Mutating a nanobody against a Thalassobacillus PilZ domain-containing protein

The target is a PilZ domain-containing protein from Thalassobacillus.

Target sequence: MYYRRNEAFRYSFEPNLAAKFIANTSEQTKGELHILDISLHGMKVNLPAHPYQKGDKIFIQFMLVNQQFDVDGEIVWLKPLGKKVQAGVQLSTTESVRKQLVDQLKVYAKKKNDSAG

Starting nanobody: QVQLQESGGGLVQAGGSLRLSCAASGSISIYGPVTWYRQAPGKQREWVATMPVFEPDTYASSVEGRFTLSRDNAKNTVYLQMNSLKPEDTAVYYCNLRRNRVDYWGQGTQVTVSS

Predicted complex (target, then binder):
């Protein structure tokens, strides 16, 4: 019997946010991915096609406003979509980085709304 | 908490080789620009080499062609392979990792090159 009024923190990027990555596959795959959405502990991303596996470690670098974020993660699900792979990434971030992320996402969302207006 | 540990220093004759290690412990990977510096007695600390995340490695002109950076992700470690060592390379070598606007330093490892 639990009543929750919290919104789960989650931000969806429109357009998707470009980022750079290194995945710890056998070949150490690196390149550019796109972030579809982000929460405090996870991301949904589109990766270039490659035989990734659940459990592969991944490093992701992205920019919000004027702040660069460097995050470690682990692939927890994969969905092949032809020439790309959609993936869920569980993030390993500190509380300080998560707080900075929330703060910068609020700024990012406000700037986007002001520019659209 | 992230801790950096340099190792692999020692005494070597001129013309010899050493491989230095910079290992990160804790919850973060050794990704981010990893930079090696060195400091000889009575001298200013000098830049030696940088391994950026997504750009080619860069080297000081005094070591280019002799020193090589590499990375072992399974061991969370960056290496500095030092070949054709000269007495002028004698110094304490330090590694630095920069992540999310924070610099992490190790304690240094002594390299001594005898003539």
């Amino acid at each position: 019997m639990y009543y929750r009024r919290n919104e789960a923190f989650r931000y969806s990027f429109e357009p998707n946010l470009a980022a750079k990555f290194i995945a710890n596959t056998s070949e150490q795959t690196k390149g550019e991915l796109h972030i579809l959405d982000i929460s405090l502990h996870g991301m949904k991303v589109n990766l270039p096609a490659h035989p990734y596996q659940k459990g592969d470690k991944i490093f992701i670098q992205f920019m919000l406003v004027n702040q660069q974020f460097d995050v470690d993660g682990e692939i927890v699900w994969l969905k092949p979509l032809g020439k790309k792979v959609q993936a869920g990434v569980q993030l390993s971030t500190t509380e300080s980085v998560r707080k900075q992320l929330v703060d910068q996402l609020k700024v990012y969302a406000k700037k986007k709304n002001d520019s659209a207006g | 908490q992230v801790q950096l540990q340099e190792s692999g220093g020692g005494l070597v004759q001129a013309g010899g080789s050493l491989r230095l290690s910079c290992a990160a412990s804790g919850s973060i990977s050794i990704y981010g620009p990893v930079t090696w510096y060195r400091q000889a007695p009575g001298k200013q600390r000098e830049w030696v080499a940088t391994m950026p995340v997504f750009e080619p490695d860069t080297y000081a002109s005094s070591v280019e062609g002799r020193f090589t950076l590499s990375r072992d992700n399974a061991k969370n470690t960056v290496y500095l392979q030092m070949n054709s060592l000269k007495p002028e390379d004698t110094a304490v070598y330090y590694c630095n990792l920069r992540r999310n606007r924070v610099d992490y330093w190790g304690q240094g490892t002594q390299v001594t090159v005898s003539s």

Every structure and binding outcome here is a computed prediction, with no laboratory measurement behind it.

The first step, S29F with G32P in the binder's CDR1, is expected to hurt. Binder Ser29 hydrogen-bonds to target Asp72 through both side chain and backbone, whereas phenylalanine only grazes it. Position 32 makes no lasting contact either way. Giving up hydrogen bonds without burying the new ring is a plausible cost, and the starting design remains the incumbent.

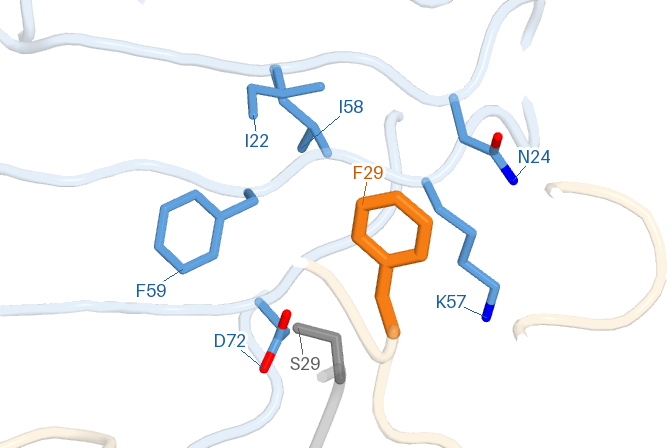
S29F near target Ile22, Lys57, Phe59 and Asp72, with the old side chain gray, the new one orange and target residues blue. Only one of the repeated predictions is pictured each time, with dashes for its possible hydrogen bonds; some don't hold up in repeat predictions, and the text doesn't count them.

Pairing S29F with P52V is also predicted to be harmful. The ring rests against target Lys57 and Asp72, but the hydrogen bonds are gone, and binder Tyr31 and Val53 leave target Phe59. Binder position 52 stays off the interface.

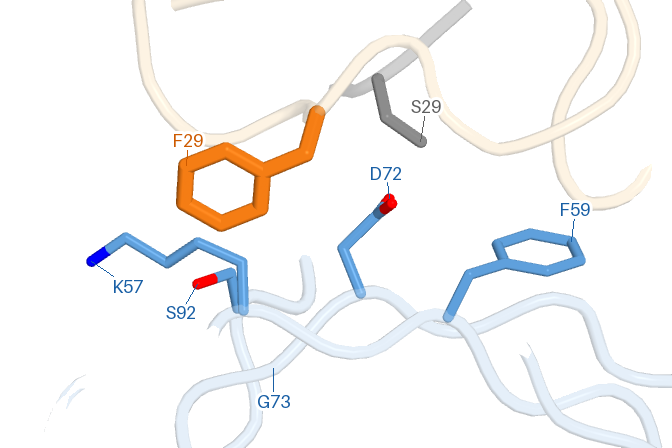
S29F beside target Lys57, Phe59, Asp72 and Gly73.

For S29F, P52V and R98K together, the predicted effect is negative. Binder Phe29 again trades hydrogen bonds for packing against target Lys57 and Asp72. Binder Lys98 merely brushes target Asp70, while its neighbor Arg99 loses a hydrogen bond to that residue's backbone.

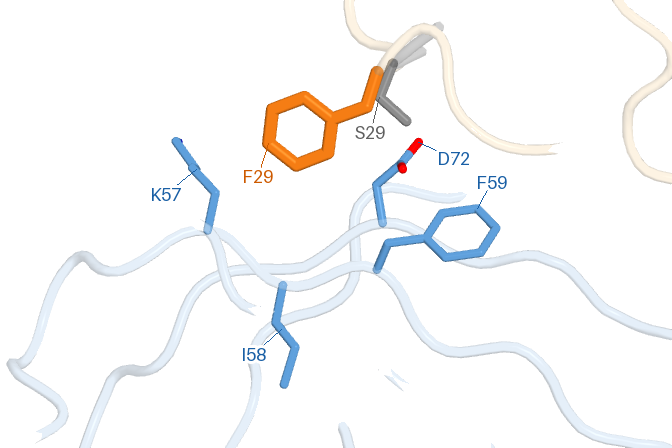
S29F with target Lys57, Ile58, Phe59 and Asp72.

I30L, Y31L and V53I are predicted to be harmless but bring no gain, so the incumbent stays. Binder Leu30 takes over the hydrophobic patch of target Ile22 and Phe59 as position 31 withdraws, and binder Ile53 meets Phe59 as valine did. The patch seems to accept an aliphatic partner in place of an aromatic one.

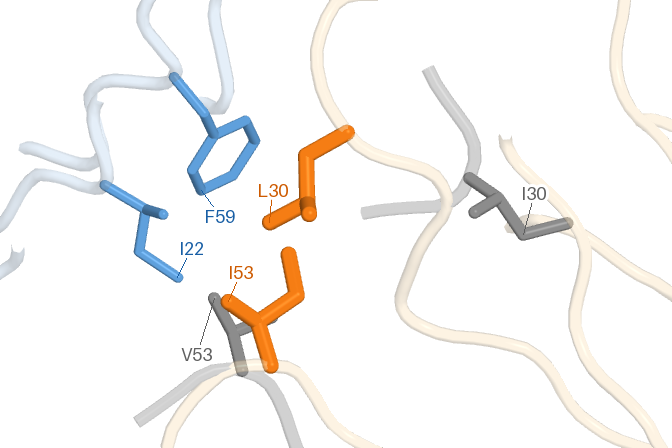
V53I and I30L beside target Ile22 and Phe59.

S29E with N100K is expected to reduce affinity sharply. No reliable pose emerges, so the new contacts are unknown. Binder Ser29 and Asn100 had hydrogen-bonded to target Asp72 and the Asp70 backbone, respectively. Longer side chains may not fit those bonds, and glutamate could repel Asp72.

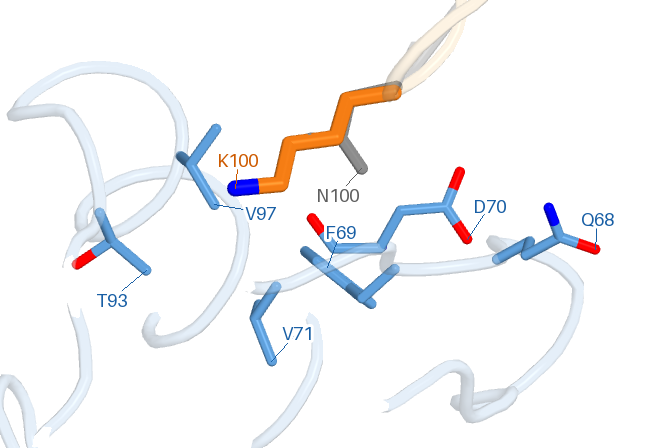
N100K laid onto the earlier design's pose, near target Phe69, Asp70 and Val97.

Combining S29F with Y31L is expected to enhance affinity, and both enter the incumbent. Binder Phe29 now nestles among target Ile22, Ala23, Asn24, Lys57, Ile58, Phe59 and Asp72, keeping its backbone hydrogen bond to Asp72. As binder position 31 leaves target Ile22 and Phe59, binder Ile30 covers them, and binder Glu55 gains a salt bridge to target Lys20. Removing the bulky tyrosine may let the loop seat a ring it previously accommodated poorly.

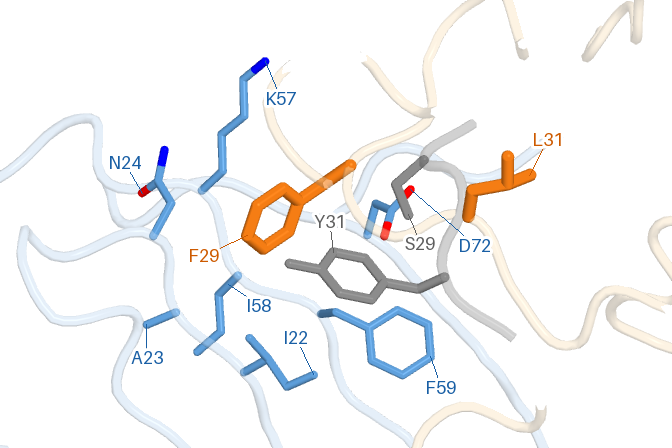
S29F and Y31L amid target Ile22, Asn24, Lys57, Phe59 and Asp72.

The predicted effect of T58R and D103N is neutral, and neither is kept. Both make the binder more positive, but at positions that engage the target neither before nor after.

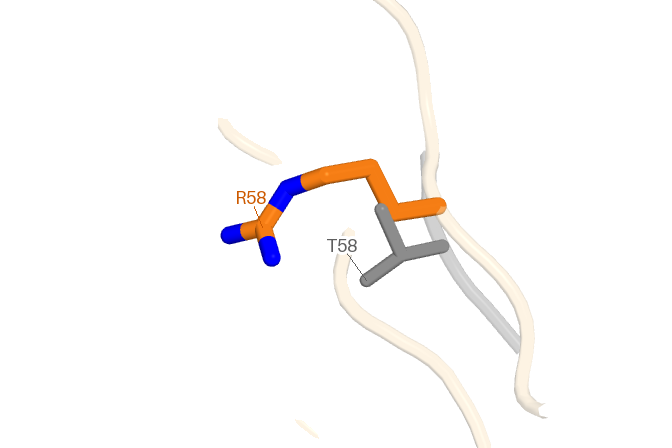
T58R, with no target residue close enough to draw.

With I28V and G32P, the design is expected to be a much weaker binder. Its Val28 lies against target Asp72 and Ser92, while Pro32 only skims target Ile22 and Gln28. The pose moves and binder Phe29 leaves target Ile22, Ala23 and Asn24, which probably outweighs the added packing.

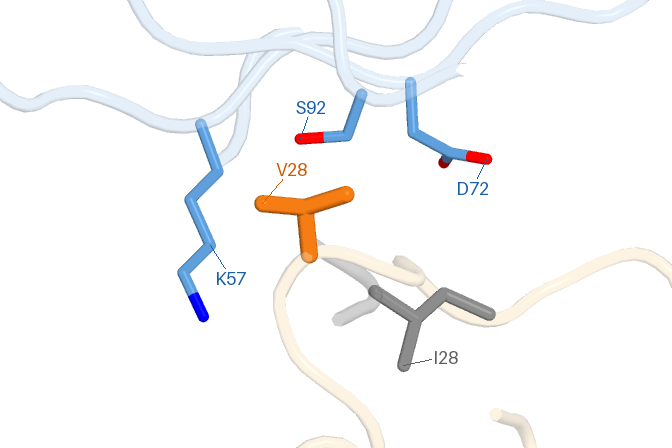
I28V near target Lys57, Asp72 and Ser92, with the old binder laid onto the new pose.

I30V, R99S and N100S are expected to hurt badly. Both CDR3 serines find hydrogen bonds to target Asp72 in an altered pose. However, binder Arg99's salt bridge to Asp72 and its packing against target Phe59 and Asp70 disappear, and binder Val30 loses the hydrophobic patch. New hydrogen bonds apparently cannot repay those losses.

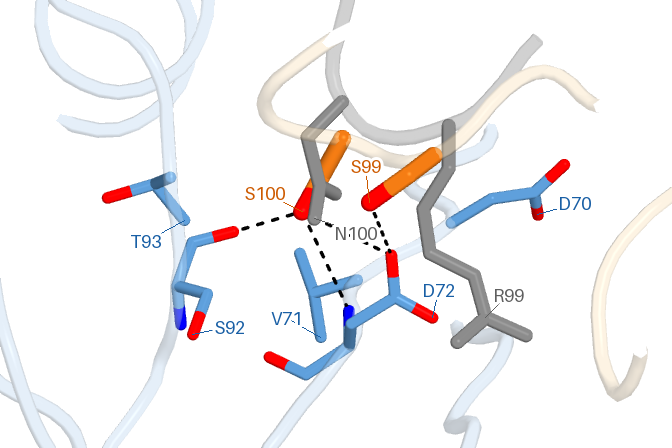
N100S and R99S near target Asp70, Asp72 and Ser92, with the old binder laid onto the new pose.

G32P with R98K is predicted to be very harmful. Neither position holds the target before or after, so their own contacts offer no explanation. The effect may be indirect, since the binder repositions and its Phe29 again loses target Ile22, Ala23 and Asn24.

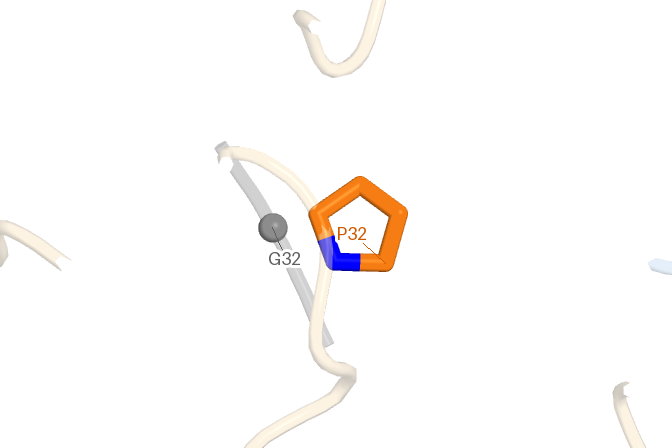
G32P, with the old binder laid onto the new pose and no target residue near enough to draw.

S27Q and R99A are expected to reduce affinity greatly. Binder position 27 gives up only a glancing contact with target Asp72, but alanine at 99 has neither the reach nor the charge for arginine's salt bridge, and the pose changes. R99A is the likelier cause, though it is not isolated.

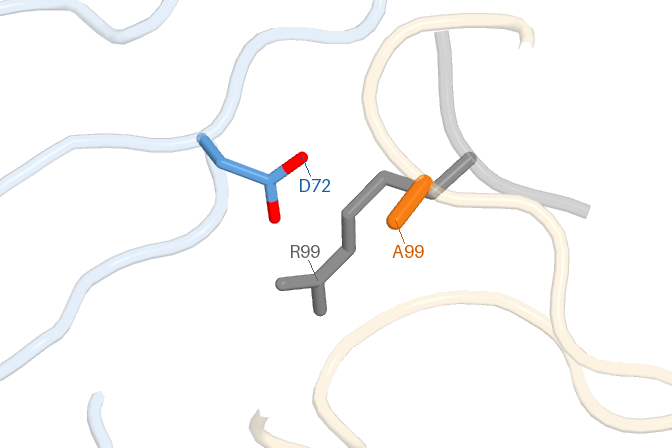
R99A beside target Asp72, with the old binder laid onto the new pose.

G32P with P33K is expected to help, and the pair joins the incumbent. Unlike glycine, binder Pro32 presses against target Phe59 and Asp70, while Lys33 makes no lasting contact. The gain comes despite losing binder Glu55's salt bridge. Earlier G32P variants had consecutive prolines, whereas this one moves the proline back a place, which may give CDR1 a better-fitting shape.

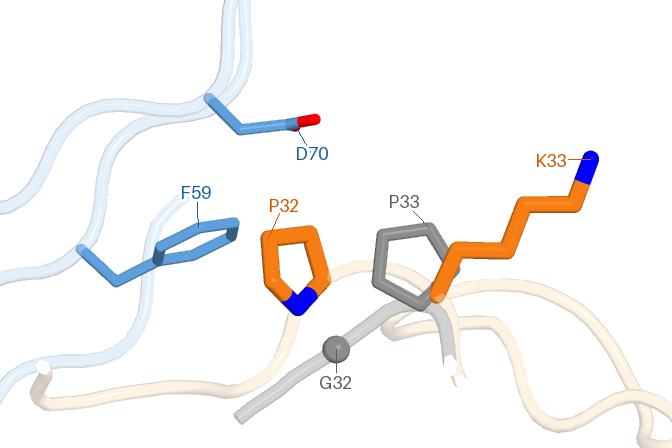
G32P and P33K with target Phe59 and Asp70.

For T58R with R98K, the predicted effect is negative. Binder Arg58 stays clear of the target and Lys98 hardly reaches target Asp70, so the contacts leave this result unexplained.

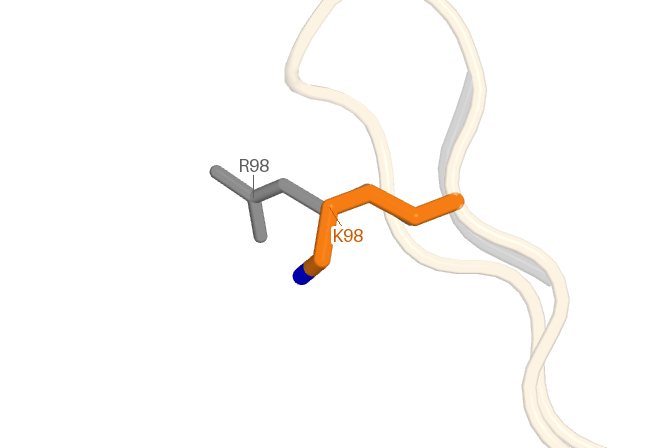
R98K, with no target residue within drawing distance.

I28V, L31Y and R98K are expected to make a far weaker binder. The restored tyrosine covers target Ile22 and Phe59 and hydrogen-bonds to target Gln28, yet binder Phe29 loses its packing against target Asp72. Contacts at binder positions 28 and 98 are unchanged. The rings at 29 and 31 may compete for room, although R98K could also contribute.

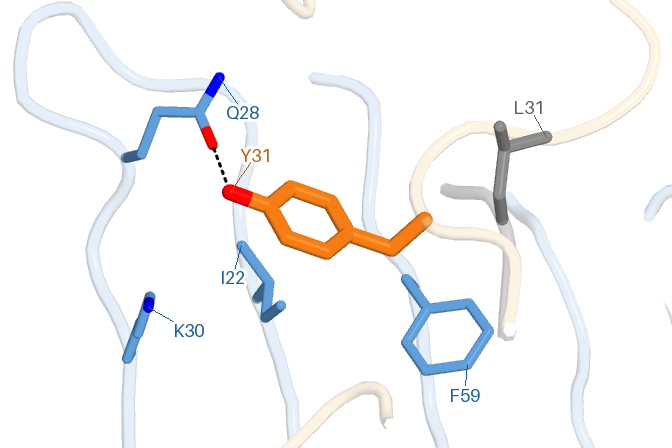
L31Y near target Ile22, Gln28, Lys30 and Phe59.

In CDR2, V53L with F54G is predicted to be severely harmful. Binder Phe54 had spread across target Lys20, Phe21, Ile22, Phe59 and Gln61, all of which glycine abandons. Binder Leu53 takes over much of that surface, but the pose shifts and Phe29 loses its backbone hydrogen bond to target Asp72. The ring at 54 probably helps hold the nanobody in place.

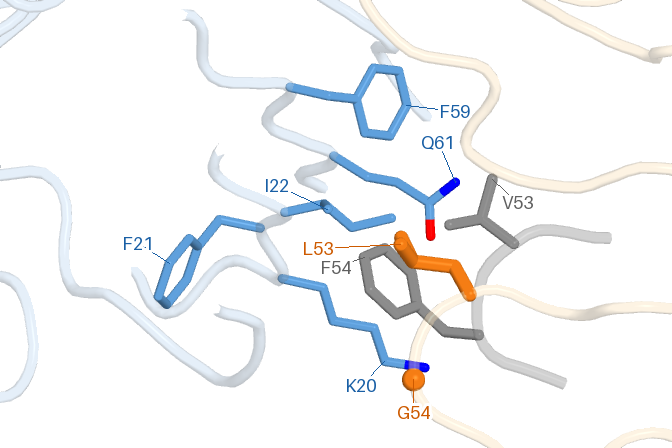
V53L and F54G with target Lys20, Phe21, Ile22, Phe59 and Gln61.

I28V, F29Q and P52V are expected to enhance affinity, and all are carried forward. Binder Gln29 keeps the packing against target Lys57 and Asp72 and the backbone bond to Asp72, and adds hydrogen bonds to the backbone of target Ile58 and Gly73. An amide can satisfy polar groups that a phenyl ring cannot. Binder Arg99 also regains its bond to target Asp70. Contacts at binder positions 28 and 52 are unchanged, but a contribution from the valines cannot be excluded.

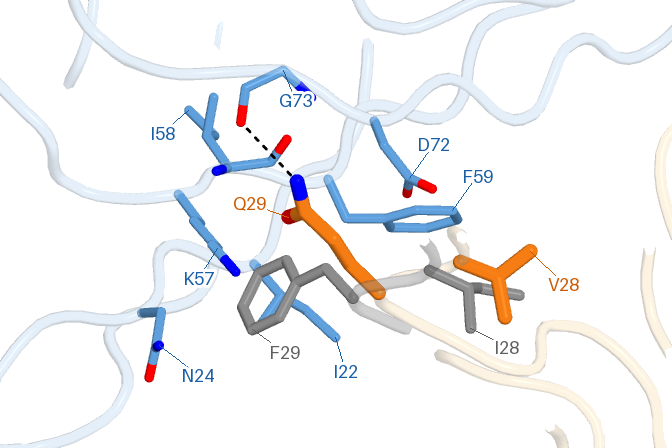
F29Q and I28V near target Lys57, Ile58, Asp72 and Gly73.

The predicted effect of Q29A with R101P is strongly negative. Alanine forfeits the glutamine's hydrogen bonds and scarcely meets target Asp72. Binder Pro101 exchanges arginine's hydrogen bond to target Gln67 for packing against target Phe69, Val97 and Gln100, and CDR3's bonds to target Asp70 rearrange. Either mutation could be responsible.

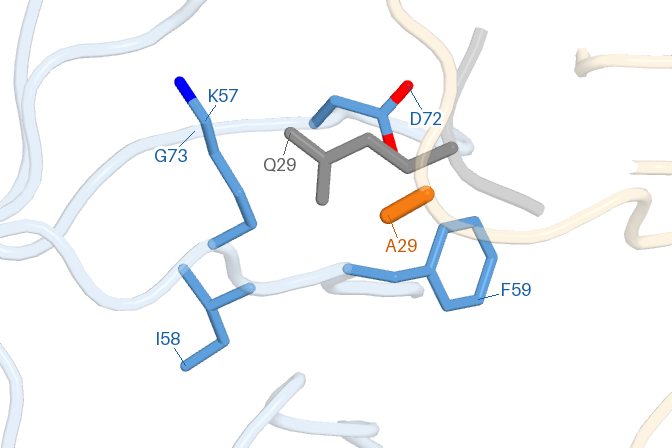
Q29A beside target Lys57, Ile58, Asp72 and Gly73.

R99K with N100I is expected to hurt greatly. Binder Lys99 preserves the salt bridge to target Asp72, but neither new side chain hydrogen-bonds to the target's Asp70 backbone, and binder Gln29 loses its hydrogen bonds too. Keeping the charge appears insufficient here.

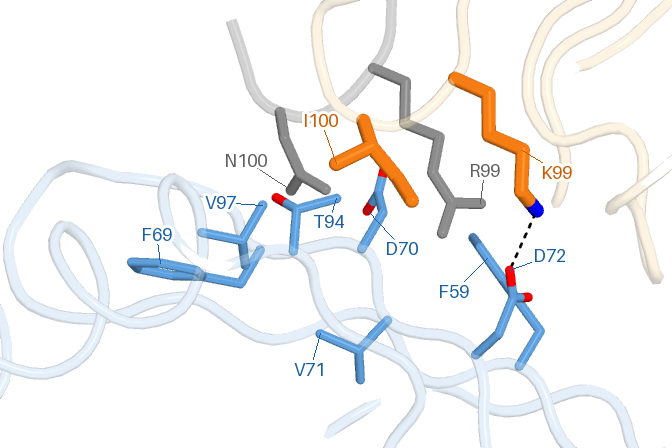
N100I and R99K near target Phe59, Asp70, Asp72 and Val97.

The best design carries I28V, S29Q, Y31L, G32P, P33K and P52V. It is expected to be a much stronger binder than the start, and its interface is modelled with confidence.

Final sequence: QVQLQESGGGLVQAGGSLRLSCAASGSVQILPKVTWYRQAPGKQREWVATMVVFEPDTYASSVEGRFTLSRDNAKNTVYLQMNSLKPEDTAVYYCNLRRNRVDYWGQGTQVTVSS

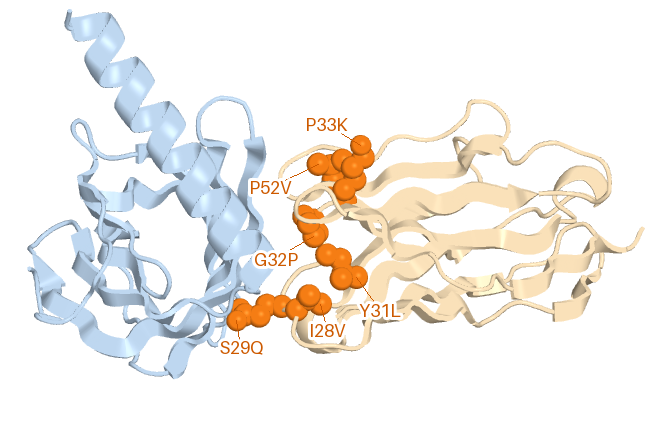
The whole final complex, with the target pale blue, the binder pale orange and side chains that differ from the start as orange spheres.

The predictions favor a binder that hydrogen-bonds to the target's strands while covering the adjacent hydrophobic patch. On the polar side, they favor glutamine at binder position 29 for the backbone of target Ile58 and Gly73, arginine at 99 for target Asp72 and Asp70, and asparagine at 100 for the Asp70 backbone. Binder Arg101 and framework Asn73 add hydrogen bonds to target Gln67 and Gln28, respectively. For target Ile22 and Phe59, they favor an aliphatic residue at binder position 30 and an aromatic ring at 54. Leucine at 31 and proline at 32, paired with lysine at 33, seem to support this arrangement.

The predictions disfavor alanine or glutamate at binder position 29, aromatic rings at both 29 and 31, consecutive prolines at 32 and 33, and the tested replacements of Phe54 and of Arg98 through Arg101. Because every mutation came with others, these preferences are inferences that depend on the surrounding loop.